Q: The target is a bacterial YdhG-like domain-containing protein.

Target sequence: MKPATVDDYIAQSPEEVRPILEKIRATIRRAAPKATERISYRMPAFFQDGVLVYIGAFKNHIGLYPPVCGDEALEAEVAPYEGEKGNLRFPLDRPIPYGLIGRIVKSHVRENAARAAAKASTARSRRSGTRSRG

Starting binder: LQEMLLDLLNDYVKLVKNDEDITDKDRKETVKKTKKLIKEAEKAGDKKALKKTGKKLSALIKKVNKKYPLFDARDVSGALDMLLDVIDEGLAYQ

Predicted complex (target, then binder):
Amino acid sequence: MKPATVDDYIAQSPEEVRPILEKIRATIRRAAPKATERISYRMPAFFQDGVLVYIGAFKNHIGLYPPVCGDEALEAEVAPYEGEKGNLRFPLDRPIPYGLIGRIVKSHVRENAARAAAKASTARSRRSGTRSRG
Amino acid sequence: LQEMLLDLLNDYVKLVKNDEDITDKDRKETVKKTKKLIKEAEKAGDKKALKKTGKKLSALIKKVNKKYPLFDARDVSGALDMLLDVIDEGLAYQ
């Protein structure tokens, strides 16, 4: 069944995974209090100045997308959780690193804001110089 | 899976068409390449074919983003990464 909301997605997930998904959701909301949540491409998605993260529940892990870039220290910290393609996988049979997930979200918030500011600077050249940070 | 890949491909066309910073030449070529992948996905008969098309889209997105760092295709590329994992591992909740 196609979930319409993040609540629906969680309710459709196995009962044992639901508390984990709720805590990840809370972690994301705490890290990005202005973000909106929705279902995109049938998965939970969180947006602030563009996508912050997509979350997917797999049989044995939680997938988190997109990968970290532009922060070498954080890239090193997430390396143990990277699959062959650099996709992030958090095994369900081990403690979920909620603190790390929060830092990943905050890193994406900063990256998105910087990209939005750069685009606003370009748009300002064409308009009256209004500066915007999203 | 085919429907999700087609949605991603069509959304990428929209992103490329709407971006102001991509040159007209690169926009036209990228849209042409993406539409070719749409036809490939429509004819795909199995998960292996869908994965191959998805990987081609991933490579195209990376190439364009290297040339145009401010072009934000992560809405599509992030979801595409998940689609490729679903093809490899299957959605296994429930």
């Amino acid at each position: 069944m196609k979930p319409a909301t993040v609540d629906d997605y969680i309710a459709q997930s196995p009962e044992e995974v639901r508390p984990i998904l709720e805590k990840i959701r809370a972690t994301i909301r705490r890290a990005a209090p202005k973000a909106t949540e929705r279902i995109s491409y049938r998965m939970p998605a969180f947006f602030q100045d563009g996508v912050l993260v997509y979350i997917g529940a797999f049989k044995n892990h939680i997938g988190l997308y997109p990968p970290v870039c532009g922060d070498e220290a954080l890239e090193a910290e997430v390396a143990p959780y990277e699959g062959e393609k650099g996709n992030l996988r958090f095994p369900l049979d081990r403690p979920i690193p909620y603190g790390l997930i929060g830092r990943i979200v905050k890193s994406h918030v900063r990256e998105n804001a910087a990209r939005a500011a750069a685009k606003a600077s370009t748009a300002r050249s064409r308009r009256s110089g209004t500066r915007s940070r999203g | 899976l085919q429907e999700m890949l087609l949605d991603l491909l069509n959304d990428y066309v929209k992103l490329v068409k709407n971006d102001e910073d991509i040159t007209d030449k690169d926009r036209k070529e990228t849209v042409k390449k993406t539409k070719k992948l749409i036809k490939e996905a429509e004819k795909a008969g199995d998960k292996k074919a869908l994965k191959k098309t998805g990987k081609k889209l991933s490579a195209l997105i990376k190439k364009v983003n290297k040339k145009y760092p401010l072009f934000d295709a992560r809405d599509v590329s992030g979801a595409l990464d998940m689609l490729l994992d679903v093809i490899d591992e299957g959605l296994a909740y429930q």

A: Every structure and binding outcome discussed here is a computer prediction, not a measurement.

Q: How does the binder fare with D75R+V86I?

A: This variant scores above the start and becomes the best design so far. Both swaps sit in binder helix 4. Arginine gives up aspartate's hydrogen bond to the target's V51 backbone but lies against target F47, keeping the backbone hydrogen bond to target Y54. Isoleucine, like valine, meets target F58. Longer side chains may cover these aromatic rings better, though neither swap can be credited alone.

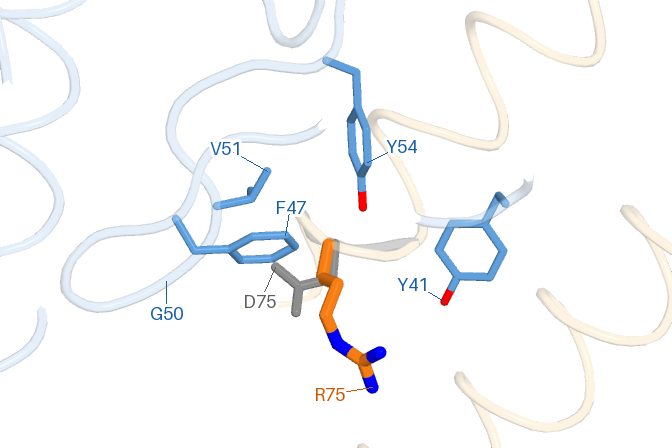
D75R is shown with the old side chain gray, the new one orange, and target residues including F47, V51 and Y54 blue. In every panel, a dashed line is a polar contact in that particular model; the description keeps to bonds found in a majority of the models.

Q: What does adding M82L to that design do?

A: It scores about the same, so methionine stays. In the middle of helix 4, both side chains contact target M43, Y54 and Y65, while leucine exchanges target I55 for F58. This hydrophobic patch seems to accept either shape.

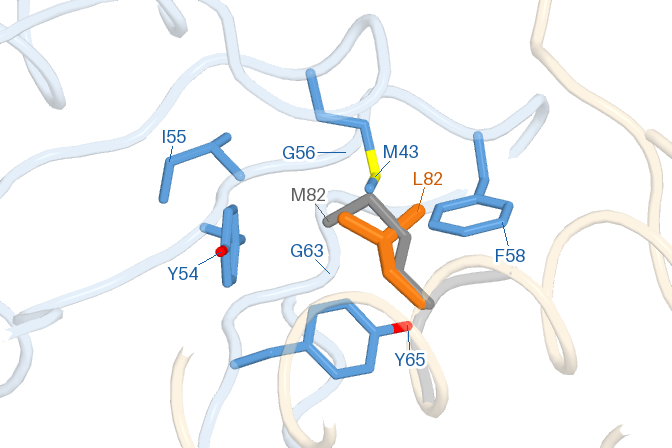
M82L is shown among target M43, Y54, I55, F58 and Y65.

Q: And D72G+L84V?

A: The pair underperforms in silico and is dropped. Binder loop residue D72 rests against target R115, whereas glycine finds no lasting partner. Position 84 in helix 4 only grazes target K85 either way. Binder R74 also loses its hydrogen bond to target N112, although new contacts form elsewhere. Glycine may loosen the loop leading into the helix.

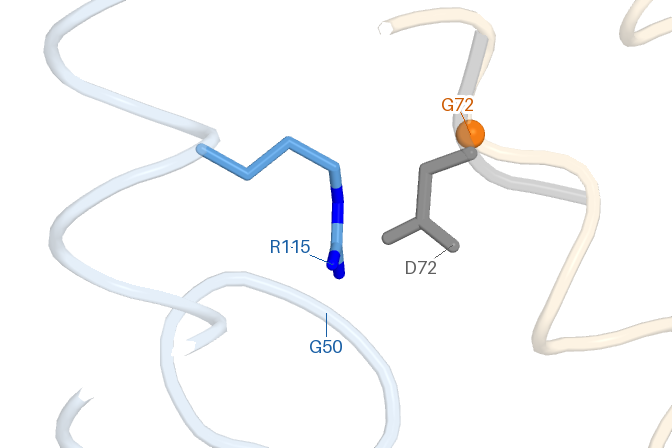
D72G is shown near target G50 and R115.

Q: What about A79F+I86L, both in helix 4?

A: The modelled interface deteriorates sharply. Alanine fits against target Y41 and Y54, while phenylalanine keeps Y41 but leaves Y54 for M43. Leucine lets go of target F58, and binder M4 and D7 lose target Y41. The ring may be too bulky here, but its effect cannot be separated from leucine's.

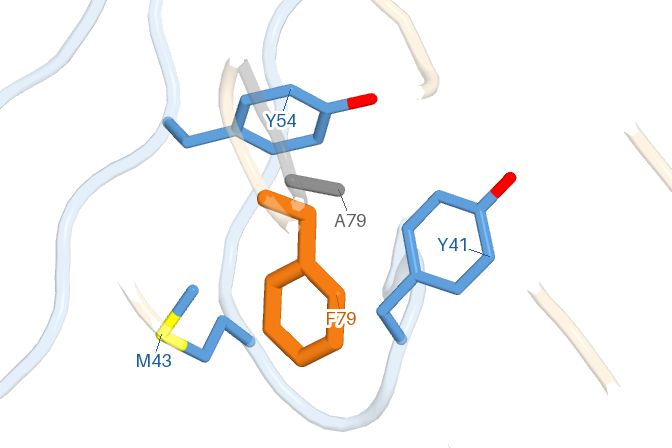
A79F is shown with target Y41, M43 and Y54.

Q: How does D85V+I86V compare?

A: It scores below the best design so far. On helix 4, D85 hydrogen-bonds to target Y65 and N87, forms a salt bridge with K85, and lies against F58 and Y65. Valine keeps only the F58 contact, and the shortened residue 86 hardly reaches that ring. Losing the polar network is a plausible cost.

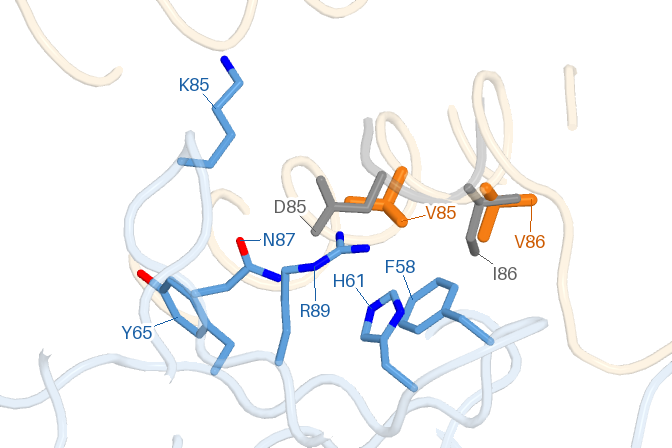
D85V+I86V is shown with target F58, Y65, K85 and N87.

Q: What happens with L70E+R75V?

A: This variant underperforms in silico. Loop residue L70 contacts target A118, whereas glutamate merely brushes target R115. Valine at 75 keeps arginine's contacts and adds target V51, but binder D19 and D21 lose their salt bridges to target K119. The trouble may lie along that target helix, though either swap could be responsible.

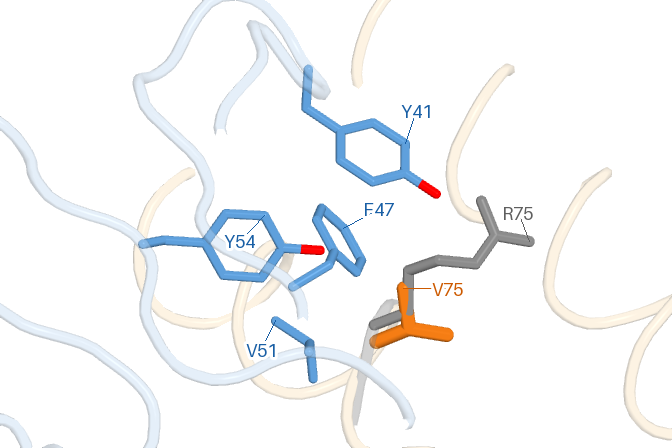
R75V is shown beside target F47, V51 and Y54.

Q: And R75F by itself?

A: Phenylalanine scores below arginine, so R75 stays. It retains target F47 and the backbone hydrogen bond to Y54, and also reaches Y41. The contacts do not explain the decline.

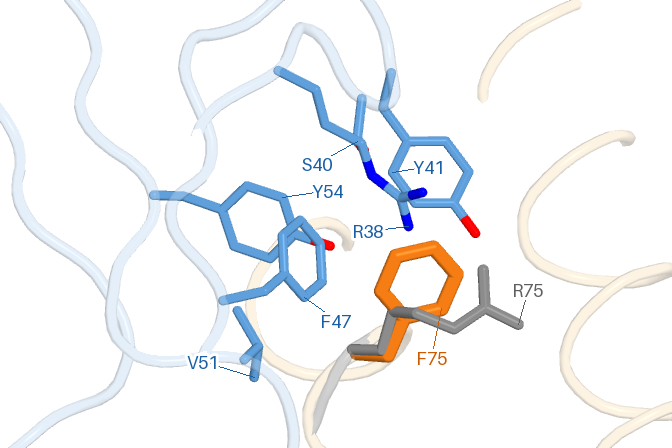
R75F is shown with target Y41, F47 and Y54.

Q: What does L8M do, over in helix 1?

A: The modelled interface improves, and L8M is carried forward. Both side chains lie against target Y41. Elsewhere, binder A79 gains target M43, binder M82 trades target Y54 for F58, and binder R74 loses a salt bridge to target E111. Flexible, unbranched methionine may let helices 1 and 4 settle better around the tyrosine.

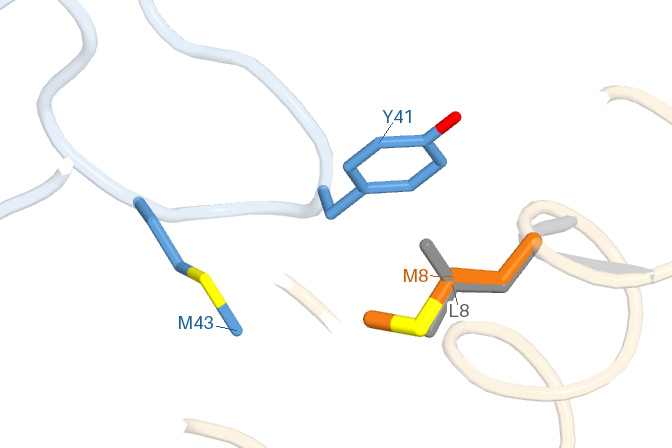
L8M is shown next to target Y41 and M43.

Q: From there, how does M8F+E89D fare?

A: It scores far below the best design so far. Phenylalanine still meets target Y41. In helix 4, aspartate preserves the salt bridge to target R89 and adds contacts with F58 and H61. However, binder A79 loses target M43, and binder M82 loses target I55. A rigid ring or a shorter acid might shift the helix.

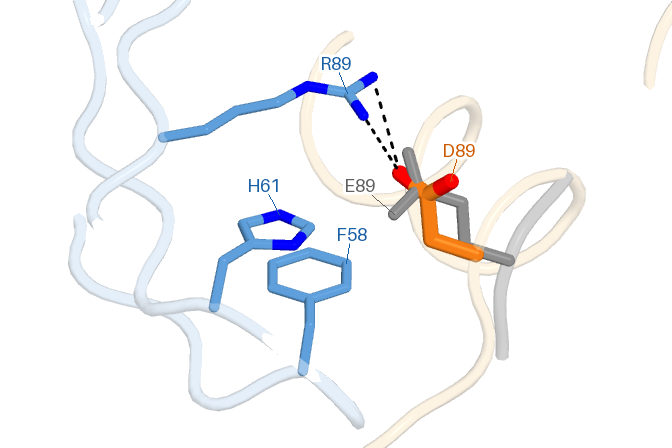
E89D is shown with target F58, H61 and R89.

Q: What about M4V+M8E in helix 1?

A: The modelled interface deteriorates. Valine keeps methionine's contact with target R42 and adds Y41. Glutamate remains against Y41, but binder A79 loses target M43. A charge may suit the tyrosine ring less well than methionine does, although the pair leaves the cause open.

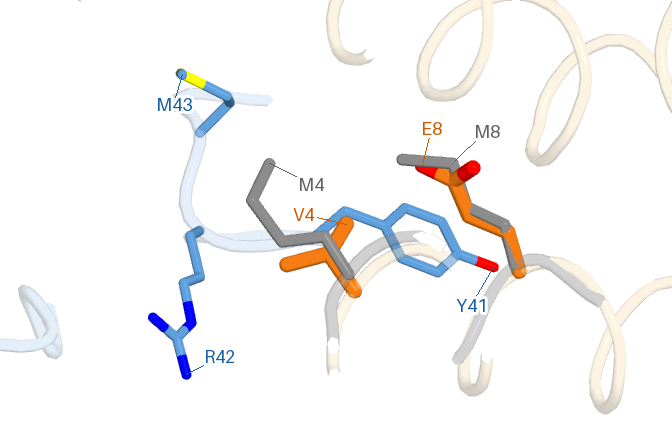
M4V+M8E is shown beside target Y41, R42 and M43.

Q: And G78A+Y93N?

A: This variant outperforms the best design so far in silico, and both swaps are kept. Glycine in helix 4 scarcely reaches target Y54 and Y65, whereas alanine nestles against both and P66. Near the binder's end, asparagine only skims target Q12, giving up tyrosine's hydrogen bond to target Y9 and its packing against Y9, Q12 and S13. Alanine plausibly fills a small gap and steadies the helix, but either swap may contribute.

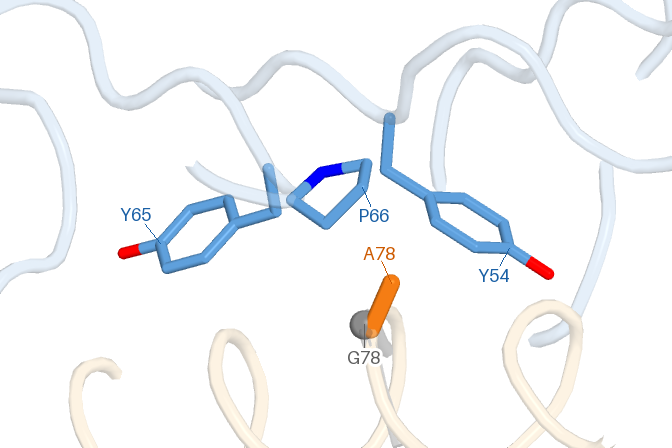
G78A is shown with target Y54, Y65 and P66.

Q: What does V76F+A79W do to that design?

A: It underperforms badly in silico. In helix 4, position 76 stays at the fringe of target Y41. Tryptophan keeps alanine's contacts with target Y41 and Y54 but loses M43, and binder M82 leaves target I55 and G56. Together with the A79F variant, this suggests little room at 79, though neither swap appears alone.

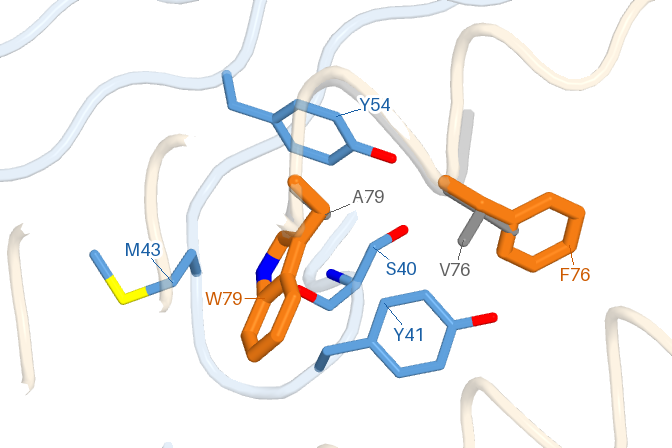
V76F+A79W is shown near target Y41, M43 and Y54.

Q: How about E3M+E89K?

A: The modelled interface deteriorates markedly. E3 in helix 1 forms salt bridges with target K2 and R42, while methionine simply leans on R42. Lysine at binder position 89 replaces a salt bridge to target R89 with a like charge nearby, and loses target F58. Binder D85 picks up that arginine, but these basic patches appear to favor keeping their acidic partners.

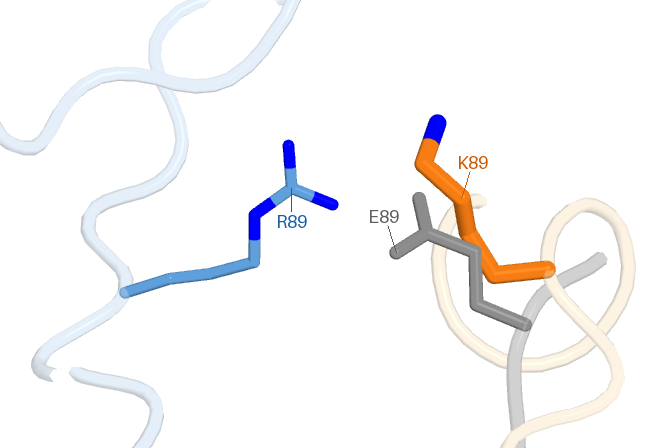
E89K is shown near target R89, with the old binder laid onto the new pose.

Q: What comes of D11L+A92L?

A: The variant scores well below the best design so far. D11 in helix 1 hydrogen-bonds to target Y41 and rests against it, while leucine makes only glancing contact. In the end loop, L92 keeps alanine's contacts with target P14, A57 and F58 and adds V17 and K59. Binder M82 loses target I55 and G56. The missing hydrogen bond, the extra bulk, or both may be responsible.

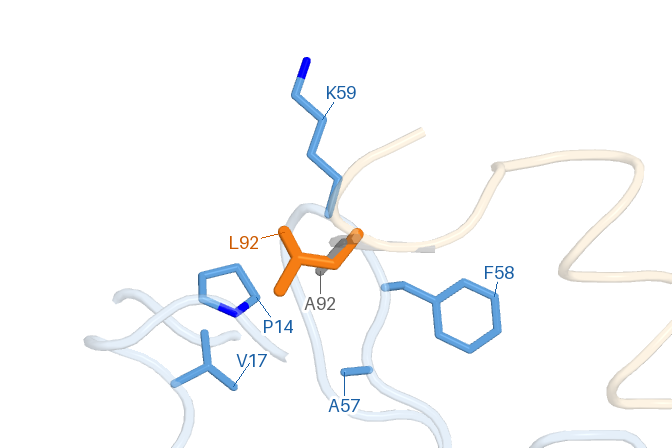
A92L is shown among target P14, V17, A57, F58 and K59.

Q: And D81P?

A: It underperforms in silico by a wide margin. Proline keeps aspartate's contact with target Y65 and adds K85, but binder A78 loses Y65 and binder M82 loses target I55. Proline lacks the backbone amide hydrogen that a helix relies on, so it probably distorts helix 4.

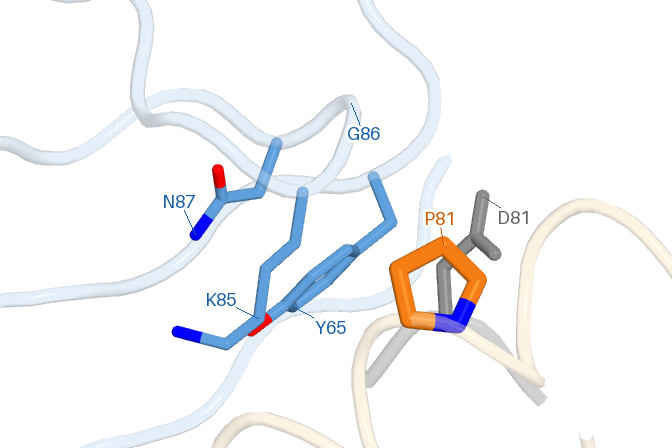
D81P is shown with target Y65, K85 and N87.

Q: What does A92S change?

A: The modelled interface is about as good as before, so alanine stays. Serine keeps target P14 and F58 and the backbone-to-backbone hydrogen bond with A57. It exchanges packing against A57 for a side-chain hydrogen bond to that residue's backbone. Either small residue seems to fit this loop position.

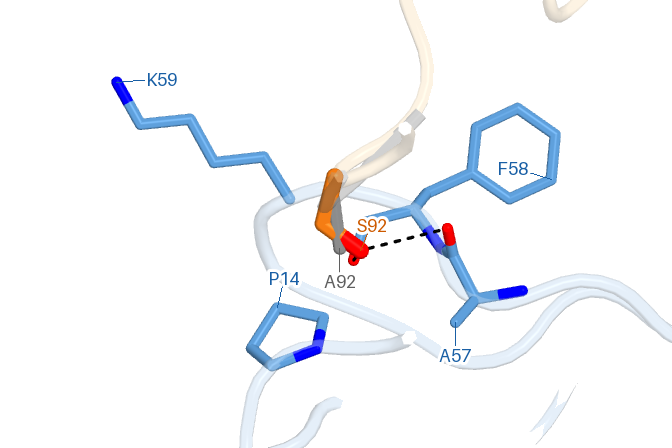
A92S is shown beside target P14, A57 and F58.

Q: Which design is best overall?

A: The one carrying L8M+D75R+G78A+V86I+Y93N. It scores far above the start, and its interface is predicted with confidence.

Final sequence: LQEMLLDMLNDYVKLVKNDEDITDKDRKETVKKTKKLIKEAEKAGDKKALKKTGKKLSALIKKVNKKYPLFDARRVSAALDMLLDIIDEGLANQ

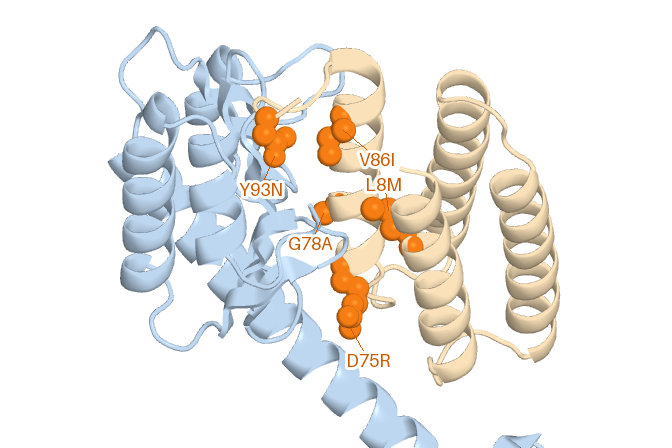
The whole final complex is shown with the target pale blue, the binder pale orange, and side chains that differ from the start as orange spheres.

Q: What does this target want from a binder?

A: The predictions favor an unbroken helix 4 laid across the target's aromatic surface. They favor alanines at binder positions 78 and 79 against target Y54 and its neighbors, methionine or leucine at 82, and isoleucine at 86 against target F58. Arginine is preferred at 75, beside target F47, and alanine or serine suits 92. Helix 1 meets target Y41, with flexible methionine at 8 and hydrogen-bonding aspartate at 11.

Around that center, the favored design sets acids against basic target residues: binder E3 with target K2 and R42, binder D19 and D21 with target K119, binder D85 with target K85, and binder E89 with target R89.

The predictions disfavor proline at 81 and phenylalanine at 75. With less certainty, because the swaps come in pairs, they also argue against large rings at 79, a ring or an acid at 8, losing the loop contacts at 70 and 72, and removing or reversing the acidic charges at 3, 11, 85 and 89.